# Side-chain swaps in a minibinder modelled against a hemin receptor

The target was the hemin receptor from a Verrucomicrobiae bacterium.

Target sequence: MIATELGVEPPDSEQVKLVKTCWKTLAGRRAEMVRCFYGRLFELEPSLKGSLFRDTDMEQQGKKLEDTLSFVVKGLDHFEFLVPAVGHLGQRHLEYGVKDGHYELLREALLDALRSTLGDGFGVPESGAWGATYDFLAAIMKQGPSAPARTVPGIDG

Starting binder sequence: SKIIFRLVPILYEAFFPSSYGMDPKTFKRDIREAKREVKEYLRSGDFSEEEREFLRDLLELLDRLE

Predicted structure:
């Protein structure tokens, strides 16, 4: 499987269906879910509001997350666009100050926001599907935006 | 292909403010480069209409993030 080089399997086809159904059900309430996400994040780690997010326009930040999640959820069927360069992924070194603890806080806040907004529509299968989707996205984020994953065409002639 | 590299800064910016772990000038440059690549895929690629819609959605997202 292409995604095994990330160390995290992408969500399977049934999990993708659950994620898409949840997202469709949230139509009209996605901004609410995102506000809940950031509210929960700051409950879990209050220092983030005064540090990382200190001068952040949270309405604009929320729109970024909503738009990005909509794109990701819509595109989950097209693994070739999300995990294309498996052959060189085995050696990526990230020098960012982002800690694993931040990714765990995001995971908990996201699942809590979805549960709060979807209510009875968010049971164990939905939580598992979103958890798998998040873990896949987190693995991608840990690759680093400046990683030296240049495709080197044509050296072999 | 190289599309996953273009997703890394996008996903990062979705959860964290733009300056948290990346130089803003480098991020903006990377977004512009990603836009050029996506436009080339749309121009010269042999994709289904669904895949073209995905690429157009990506281009629109990149515009919003720039």
């Amino acid at each position: 499987m292409i995604a095994t080089e990330l160390g995290v399997e992408p969500p399977d086809s049934e999990q993708v269906k659950l994620v898409k159904t949840c997202w469709k059900t949230l139509a009209g309430r996605r901004a609410e879910m995102v506000r809940c996400f950031y509210g929960r994040l700051f409950e879990l780690e209050p220092s983030l509001k005064g540090s990382l997010f200190r001068d952040t326009d949270m309405e604009q930040q929320g729109k970024k997350l909503e738009d990005t999640l909509s794109f990701v959820v819509k595109g989950l069927d097209h693994f070739e666009f999300l995990v294309p360069a498996v052959g060189h992924l085995g050696q990526r070194h990230l020098e960012y100050g982002v800690k694993d603890g931040h990714y765990e806080l995001l995971r908990e806040a996201l699942l809590d926001a979805l549960r709060s907004t979807l209510g009875d529509g968010f049971g164990v299968p939905e939580s598992g599907a979103w958890g798998a989707t998040y873990d896949f996205l987190a693995a991608i984020m840990k690759q680093g935006p400046s990683a030296p994953a240049r495709t080197v065409p044509g050296i072999d002639g | 292909s190289k599309i996953i590299f273009r997703l890394v800064p996008i996903l990062y910016e979705a959860f964290f403010p733009s300056s948290y772990g990346m130089d803003p000038k480098t991020f903006k440059r990377d977004i512009r480069e990603a836009k050029r690549e996506v436009k080339e895929y749309l121009r010269s690629g042999d994709f289904s209409e669904e895949e073209r819609e995905f690429l157009r959605d990506l281009l629109e997202l990149l515009d919003r993030l720039e």

All structures and binding outcomes here were computed, and none was checked by experiment.

## Glu13His

Glu13His, in the binder's first helix, was predicted to improve binding. Glutamate had formed a salt bridge with the target's Lys64 and a backbone hydrogen bond to its Gln61. Histidine kept only the hydrogen bond, so the salt bridge appeared dispensable, although the contacts did not explain the gain. This variant became the baseline.

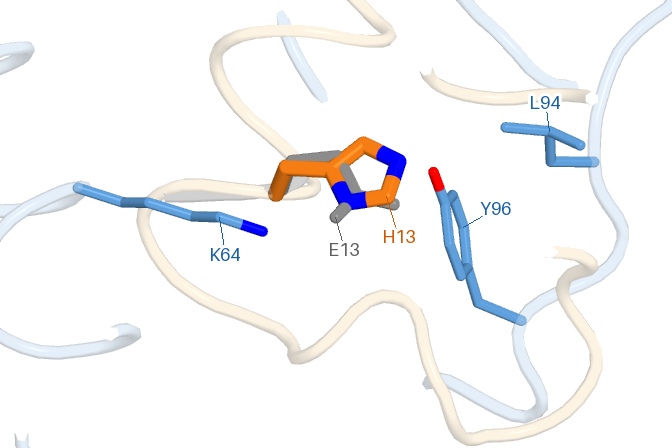
Glu13His with target Lys64, Leu94 and Tyr96, showing the old side chain in gray, the new one in orange and the target's residues in blue. Each close-up shows one of several predicted models, with close polar atoms joined by dashes; only those that persist from model to model count as bonds in the text.

## Phe16Ile/Leu55His

Predicted affinity rose with Phe16Ile/Leu55His. In the loop after the first helix, Phe16 had rested against the target's Leu52, Val98, Tyr103 and Leu106; the smaller, branched isoleucine met Leu52 and Phe53 instead. In the third helix, His55 lay against target Phe81, where leucine had made no lasting contact in the baseline. Either a better loop fit or the added ring contact could have helped, and both swaps were carried forward.

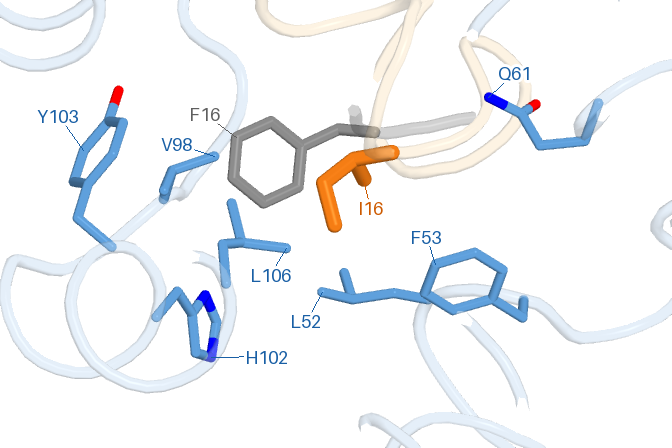
Phe16Ile with target Leu52, Phe53, Val98, Tyr103 and Leu106.

## His13Leu

His13Leu came out behind in the prediction. In the current baseline, His13 touched the target's Tyr96 and bonded through its backbone to Gln61. Leucine retained the Tyr96 contact, but the binder shifted and the hydrogen bond disappeared. Since both glutamate and histidine had supported that bond, a polar side chain may have suited this position better. Histidine stayed.

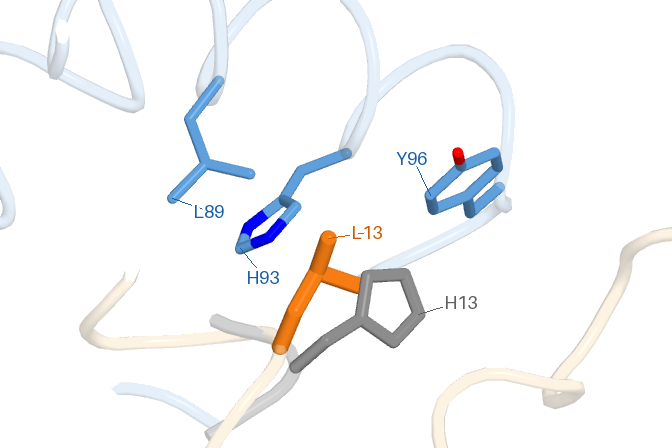
His13Leu with target Leu89, His93 and Tyr96.

## Val8Ala

Val8Ala, in the first helix, was predicted to be advantageous. Valine had leaned on the target's Ile140, whereas alanine met Met141 and Gln143 as the binder repositioned. Binder Tyr12 gained contact with target Gly101 and Tyr103, and binder Ile16 reached Leu106, although Leu11 lost target Met141. Trimming the side chain probably let the helix settle more favorably. This variant became the baseline.

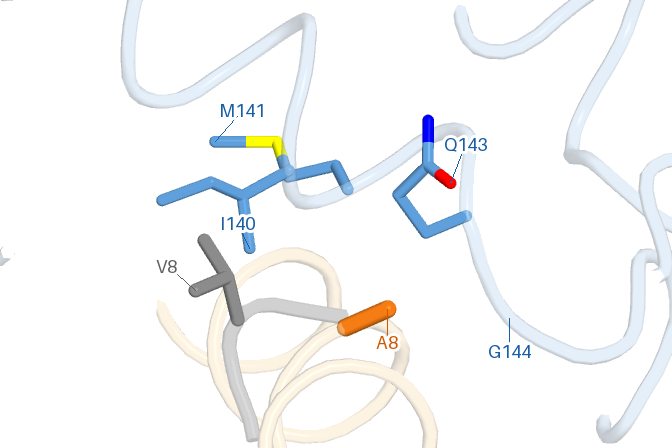
Val8Ala with target Ile140, Met141, Gln143 and Gly144, the old binder laid onto the new pose.

## Leu65Glu

Predicted binding was much weaker with Leu65Glu, near the end of the third helix. Glutamate kept leucine's contact with the target's Lys64 and added a salt bridge to it. Elsewhere, binder Tyr12, Ile16 and Leu61 lost contacts, while Ile3 and Leu11 gained some. An exposed ion pair competes with water and may have been poor compensation for leucine's nonpolar surface. The swap was dropped.

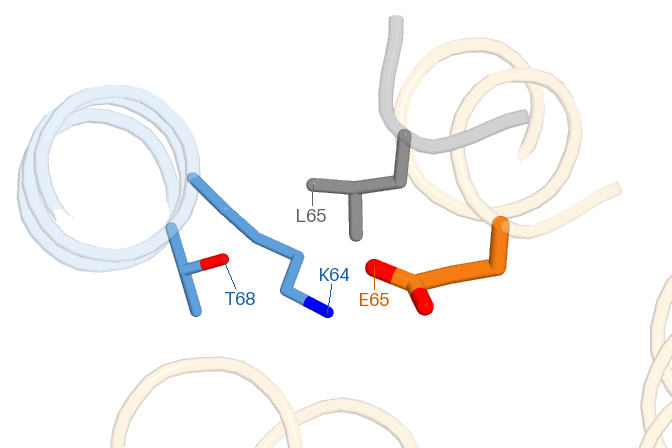
Leu65Glu with target Lys64 and Thr68.

## Asp57Ile/Leu58Phe

Asp57Ile/Leu58Phe was predicted to impair binding. Both third-helix positions still touched the target's Phe71, but isoleucine could not keep aspartate's salt bridge to Lys74. The binder moved, and its Glu60 paired with that lysine instead, while its Phe54 and Leu61 lost target Gly75 and Thr68, respectively. The missing charge or the bulkier ring could have been responsible; neither swap was kept.

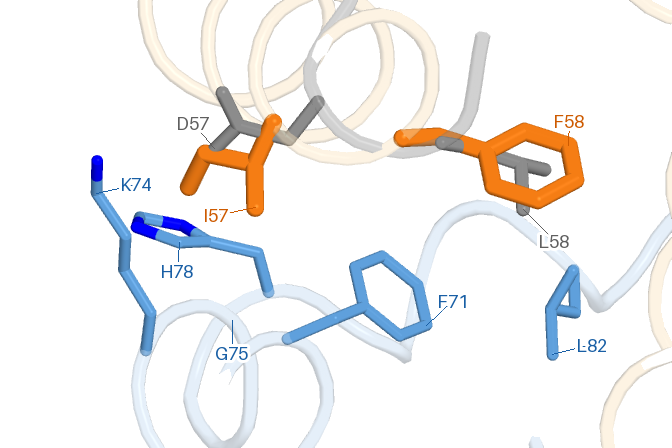
Asp57Ile/Leu58Phe with target Phe71, Lys74, Gly75, His78 and Leu82.

## Phe5Tyr

Phe5Tyr left predicted affinity about the same. This first-helix ring remained against the target's Gln143 and, as tyrosine, also reached Arg92. The polar surroundings seemed to accommodate a hydroxyl without rewarding it, and the baseline kept phenylalanine.

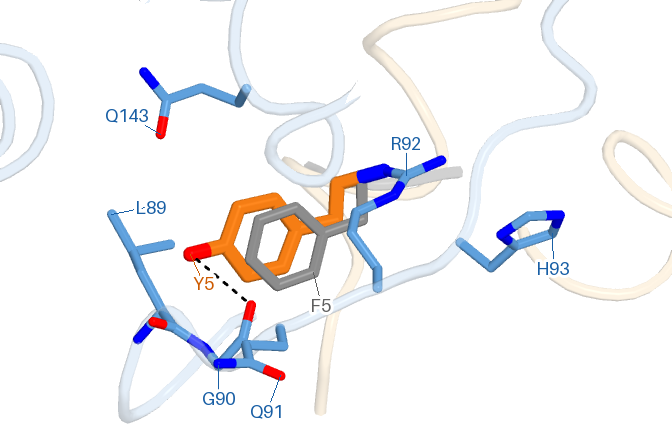
Phe5Tyr with target Leu89, Arg92, His93 and Gln143.

## Pro17Phe

With Pro17Phe, predicted affinity fell sharply. The loop proline had nestled against the target's Phe53, Thr56 and Gln61, but phenylalanine only grazed Gln61. The binder shifted, and its Ile4, Phe5 and Ala8 lost contacts. Proline's compact ring and restricted backbone probably held the loop in a shape that the larger, more flexible residue could not maintain. Proline was retained.

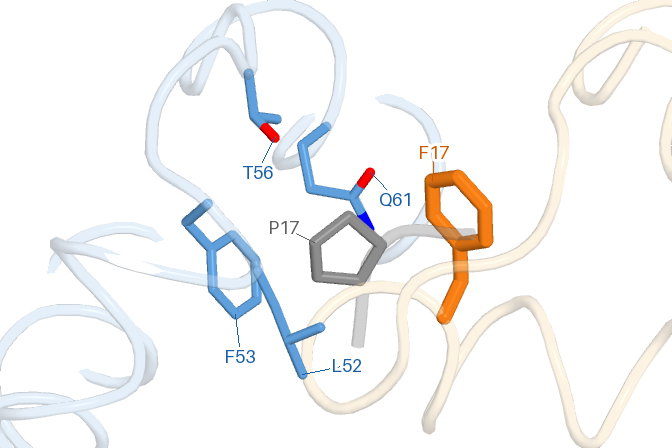
Pro17Phe with target Leu52, Phe53, Thr56 and Gln61.

## Tyr12Asp

Tyr12Asp was predicted to be severely damaging. From the first helix, tyrosine had contacted the target's Val98, Gly101, Tyr103 and Met141 and formed a hydrogen bond with the Gly101 backbone. Aspartate gave up all of these and touched His93 in an altered pose. A short, charged side chain apparently could not replace a broad ring with a hydrogen-bonding tip, and the baseline stood.

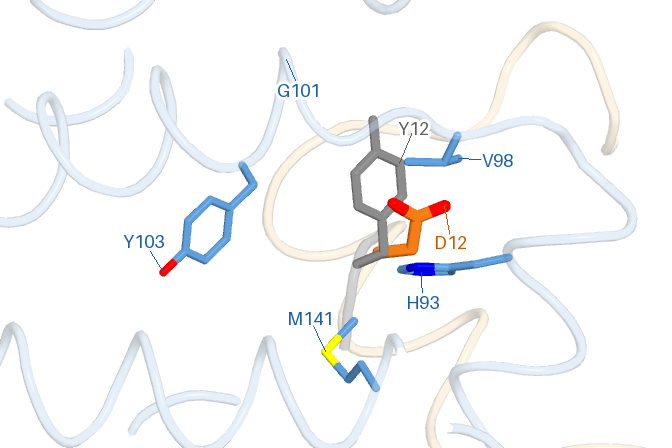
Tyr12Asp with target His93, Val98, Gly101, Tyr103 and Met141.

## Ala14Asp

Ala14Asp fell far behind in the prediction. This first-helix alanine had fitted against the target's Leu65 and Thr68, with its backbone hydrogen-bonded to Tyr38 and Gln61. Aspartate preserved those bonds and added one to Thr68, but traded Leu65 for Lys64. The binder moved, and its Leu11, Tyr12 and Phe15 each lost a partner. The spot probably had little room for a carboxylate, so alanine remained.

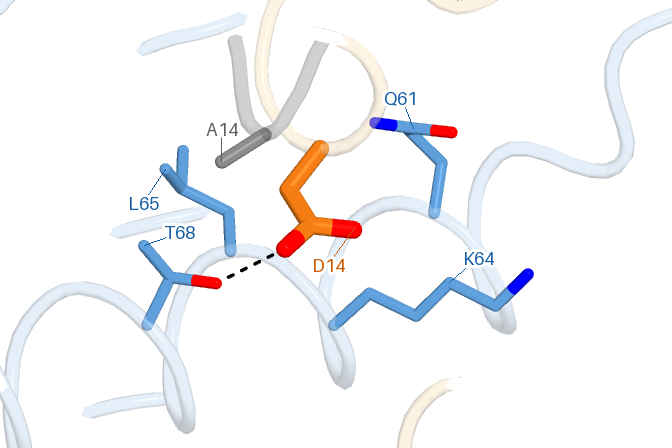
Ala14Asp with target Gln61, Lys64, Leu65 and Thr68.

## Leu58Arg

Leu58Arg was predicted to impair binding greatly. Arginine still touched the target's Phe71, as leucine had, but the pose changed and binder His55 and Tyr12 parted from target Phe81 and Gly101, respectively. A long, charged side chain was probably a poor match for this nonpolar patch beside the third helix. The swap was discarded.

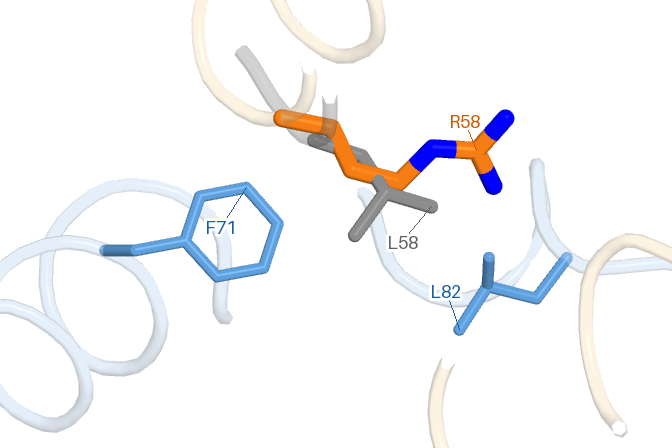
Leu58Arg with target Phe71 and Leu82.

## Phe15Val

Predicted affinity dropped steeply with Phe15Val, at the end of the first helix. Phenylalanine had reached into a pocket lined by the target's Phe37, Leu65, Leu106, Tyr134 and Met141. Valine kept Phe37, Leu106 and the backbone hydrogen bond to Tyr38, but lost the rest as the binder shifted. Though hydrophobic, it seemed too small to fill the pocket. Phenylalanine stayed.

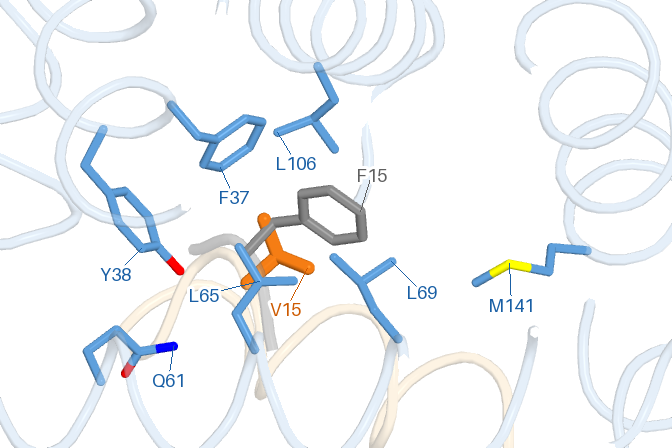
Phe15Val with target Phe37, Tyr38, Leu65, Leu106 and Met141.

## Glu50Ser

Glu50Ser was predicted to be tolerated, with no clear gain or loss. Early in the third helix, glutamate had hydrogen-bonded to the target's His78 and rested against both His78 and Phe81. Serine merely brushed them, suggesting that these interactions contributed little. The baseline was unchanged.

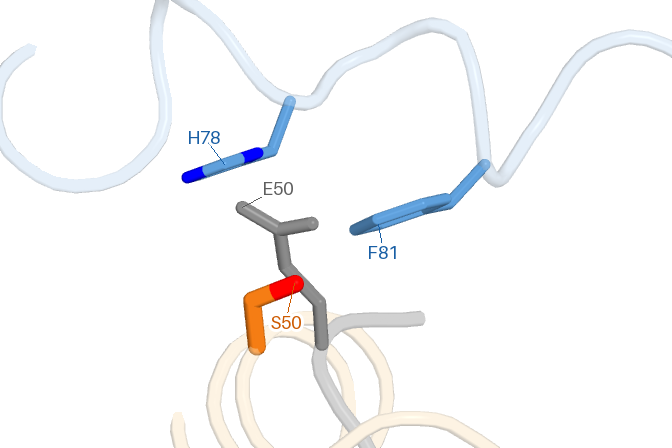
Glu50Ser with target His78 and Phe81.

## Ile16Leu/Leu58Met

Ile16Leu/Leu58Met made predicted binding far weaker. In the loop, Leu16 kept the target's Phe53 and Leu106, lost Leu52 and gained a backbone hydrogen bond to Gln61. Met58 remained against target Phe71. The binder shifted, and its Ala8, Leu11 and Tyr12 lost contacts. Both swaps conserved hydrophobic character, which pointed to shape or flexibility as the difficulty, though their effects could not be separated. Neither was adopted.

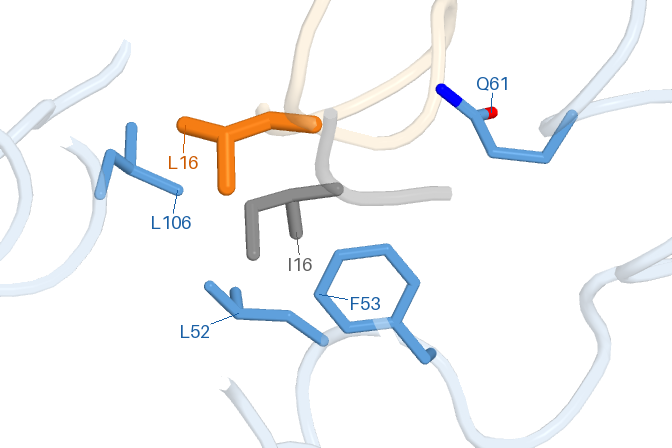
Ile16Leu with target Leu52, Phe53, Gln61 and Leu106.

## Ile16Val/Arg64Trp

The prediction placed Ile16Val/Arg64Trp far behind the baseline. Valine kept isoleucine's contacts with the target's Leu52, Phe53 and Leu106. In the third helix, Arg64 had formed a salt bridge with target Asp67 while lying close to the like-charged Lys63. Tryptophan removed both charge interactions, lay against target Lys63, Lys64 and Asp67, and hydrogen-bonded to the aspartate. Looser loop packing or a bulky ring among charged residues might have explained the loss, but the contacts did not settle it. Both swaps were dropped.

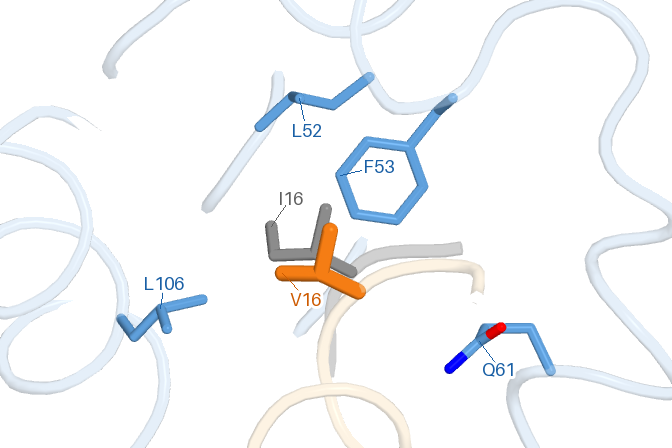
Ile16Val with target Leu52, Phe53, Gln61 and Leu106.

## Lys25Phe

Predicted binding was essentially unchanged by Lys25Phe. Neither side chain made a persistent target contact from this position in the second helix, which probably explained why so large a chemical change mattered so little. Lysine was kept.

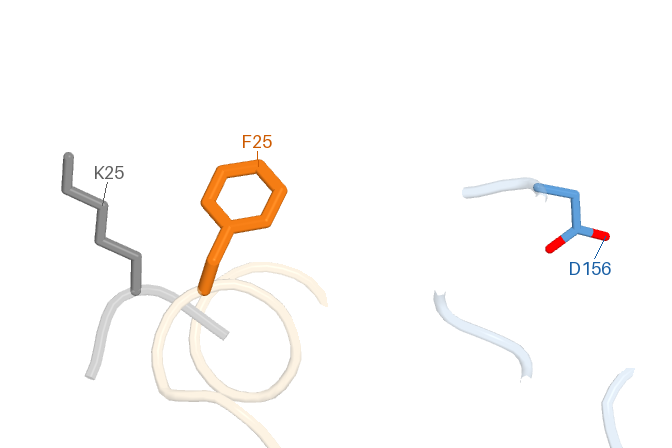
Lys25Phe with target Asp156.

## Asp23Glu

Asp23Glu came out level with the baseline in the prediction. The swap lengthened an acidic side chain in the binder's loop, and neither version engaged the target consistently. A few contacts were exchanged elsewhere without apparent net effect, and aspartate remained.

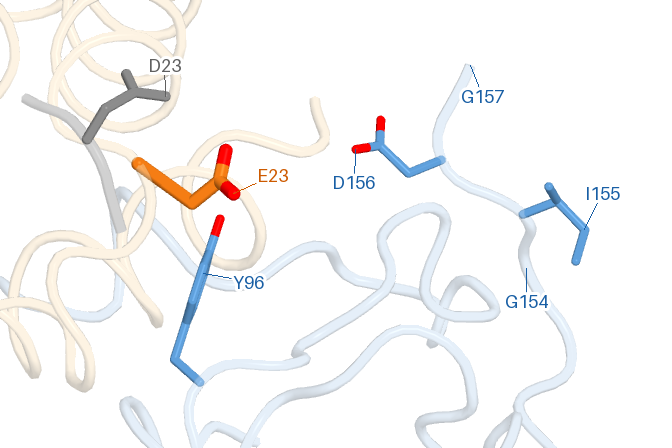
Asp23Glu with target Tyr96, Ile155 and Asp156.

## Glu53Asp

Glu53Asp had no clear effect on predicted affinity. The third-helix glutamate had only skimmed the target's Lys74, and the shorter aspartate made no lasting contact. There was apparently little to lose, and the swap was not carried forward.

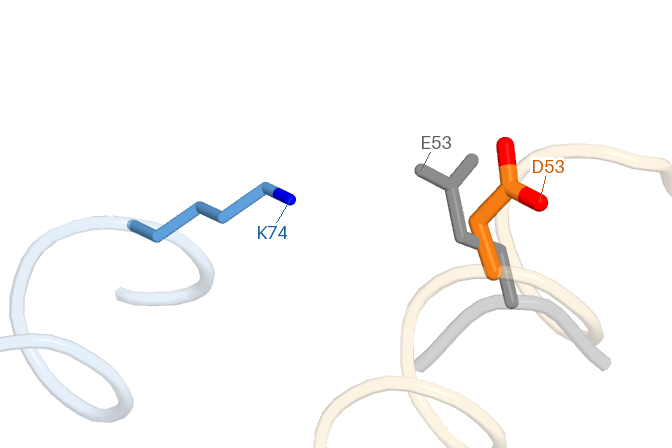
Glu53Asp with target Lys74.

## Glu50Tyr/Phe54Tyr

Glu50Tyr/Phe54Tyr was predicted to be highly damaging. Tyr50 still touched the target's His78 and Phe81, but lacked glutamate's hydrogen bond. Binder Phe54 had sat among target Phe71, Gly75, His78, Phe79, Phe81 and Leu82; in the shifted pose, tyrosine kept only Phe71, Gly75 and Leu82. Because serine had been tolerated at position 50, the lost bond was an unlikely explanation. A hydroxyl in the largely nonpolar cleft or added bulk at position 50 was more plausible. The baseline held.

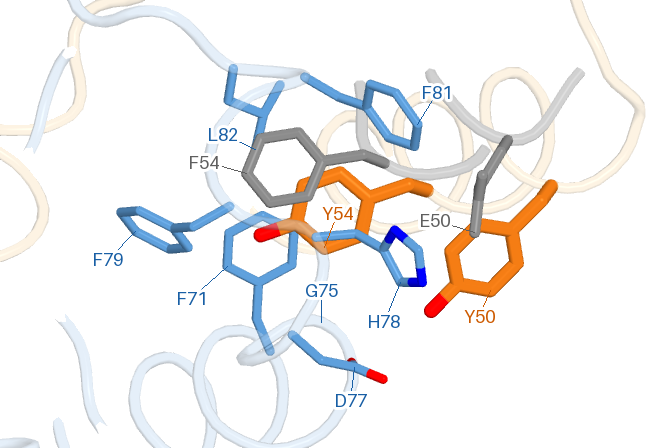
Glu50Tyr/Phe54Tyr with target Phe71, Gly75, His78, Phe79, Phe81 and Leu82.

## The final design

The best design carried Val8Ala/Glu13His/Phe16Ile/Leu55His. Its predicted binding was much stronger than that of the starting binder, and its interface was modelled with confidence.

Final binder sequence: SKIIFRLAPILYHAFIPSSYGMDPKTFKRDIREAKREVKEYLRSGDFSEEEREFHRDLLELLDRLE

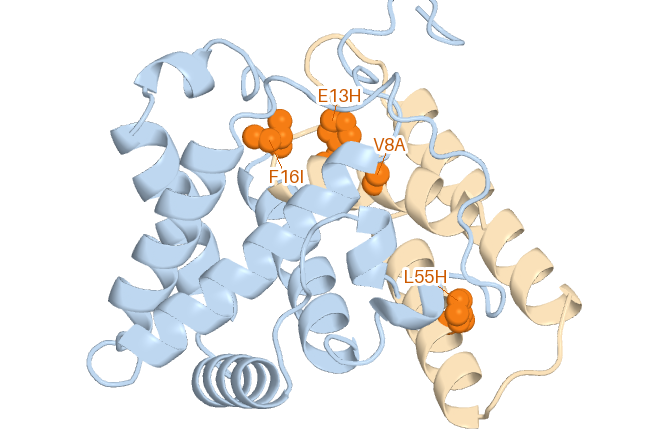
The final complex, with the target in pale blue, the binder in pale orange and the side chains that differ from the start as orange spheres.

## What the predictions favored for this target

Along the binder's first helix, the predictions favored large rings paired with small neighbors. Phe15 filled the target's hydrophobic pocket around Phe37 and Leu106, while Tyr12 combined packing with a hydrogen bond to the target's Gly101. Alanine suited positions 8 and 14, and histidine did best of the residues tried at 13. In the loop, compact Pro17 and branched Ile16 fitted beside target Phe53, although position 16 was only ever changed alongside another.

On the third helix, the preferred arrangement placed nonpolar Phe54 and Leu58 against the target's Phe71, His55 against its Phe81, and Leu65 against its Lys64. Binder Asp57 and Arg64 supplied salt bridges to target Lys74 and Asp67. Of these binder residues, only Leu58 and Leu65 were tested alone. Positions 5, 23, 25, 50 and 53 each tolerated a substitution.

The predictions argued against putting charge at binder positions 12, 14, 58 or 65, shrinking Phe15, or replacing Pro17 with a bulky ring. An added hydrogen bond or salt bridge did not rescue variants that disturbed the packing, and the modelled interface generally rewarded a close fit of side-chain size and shape.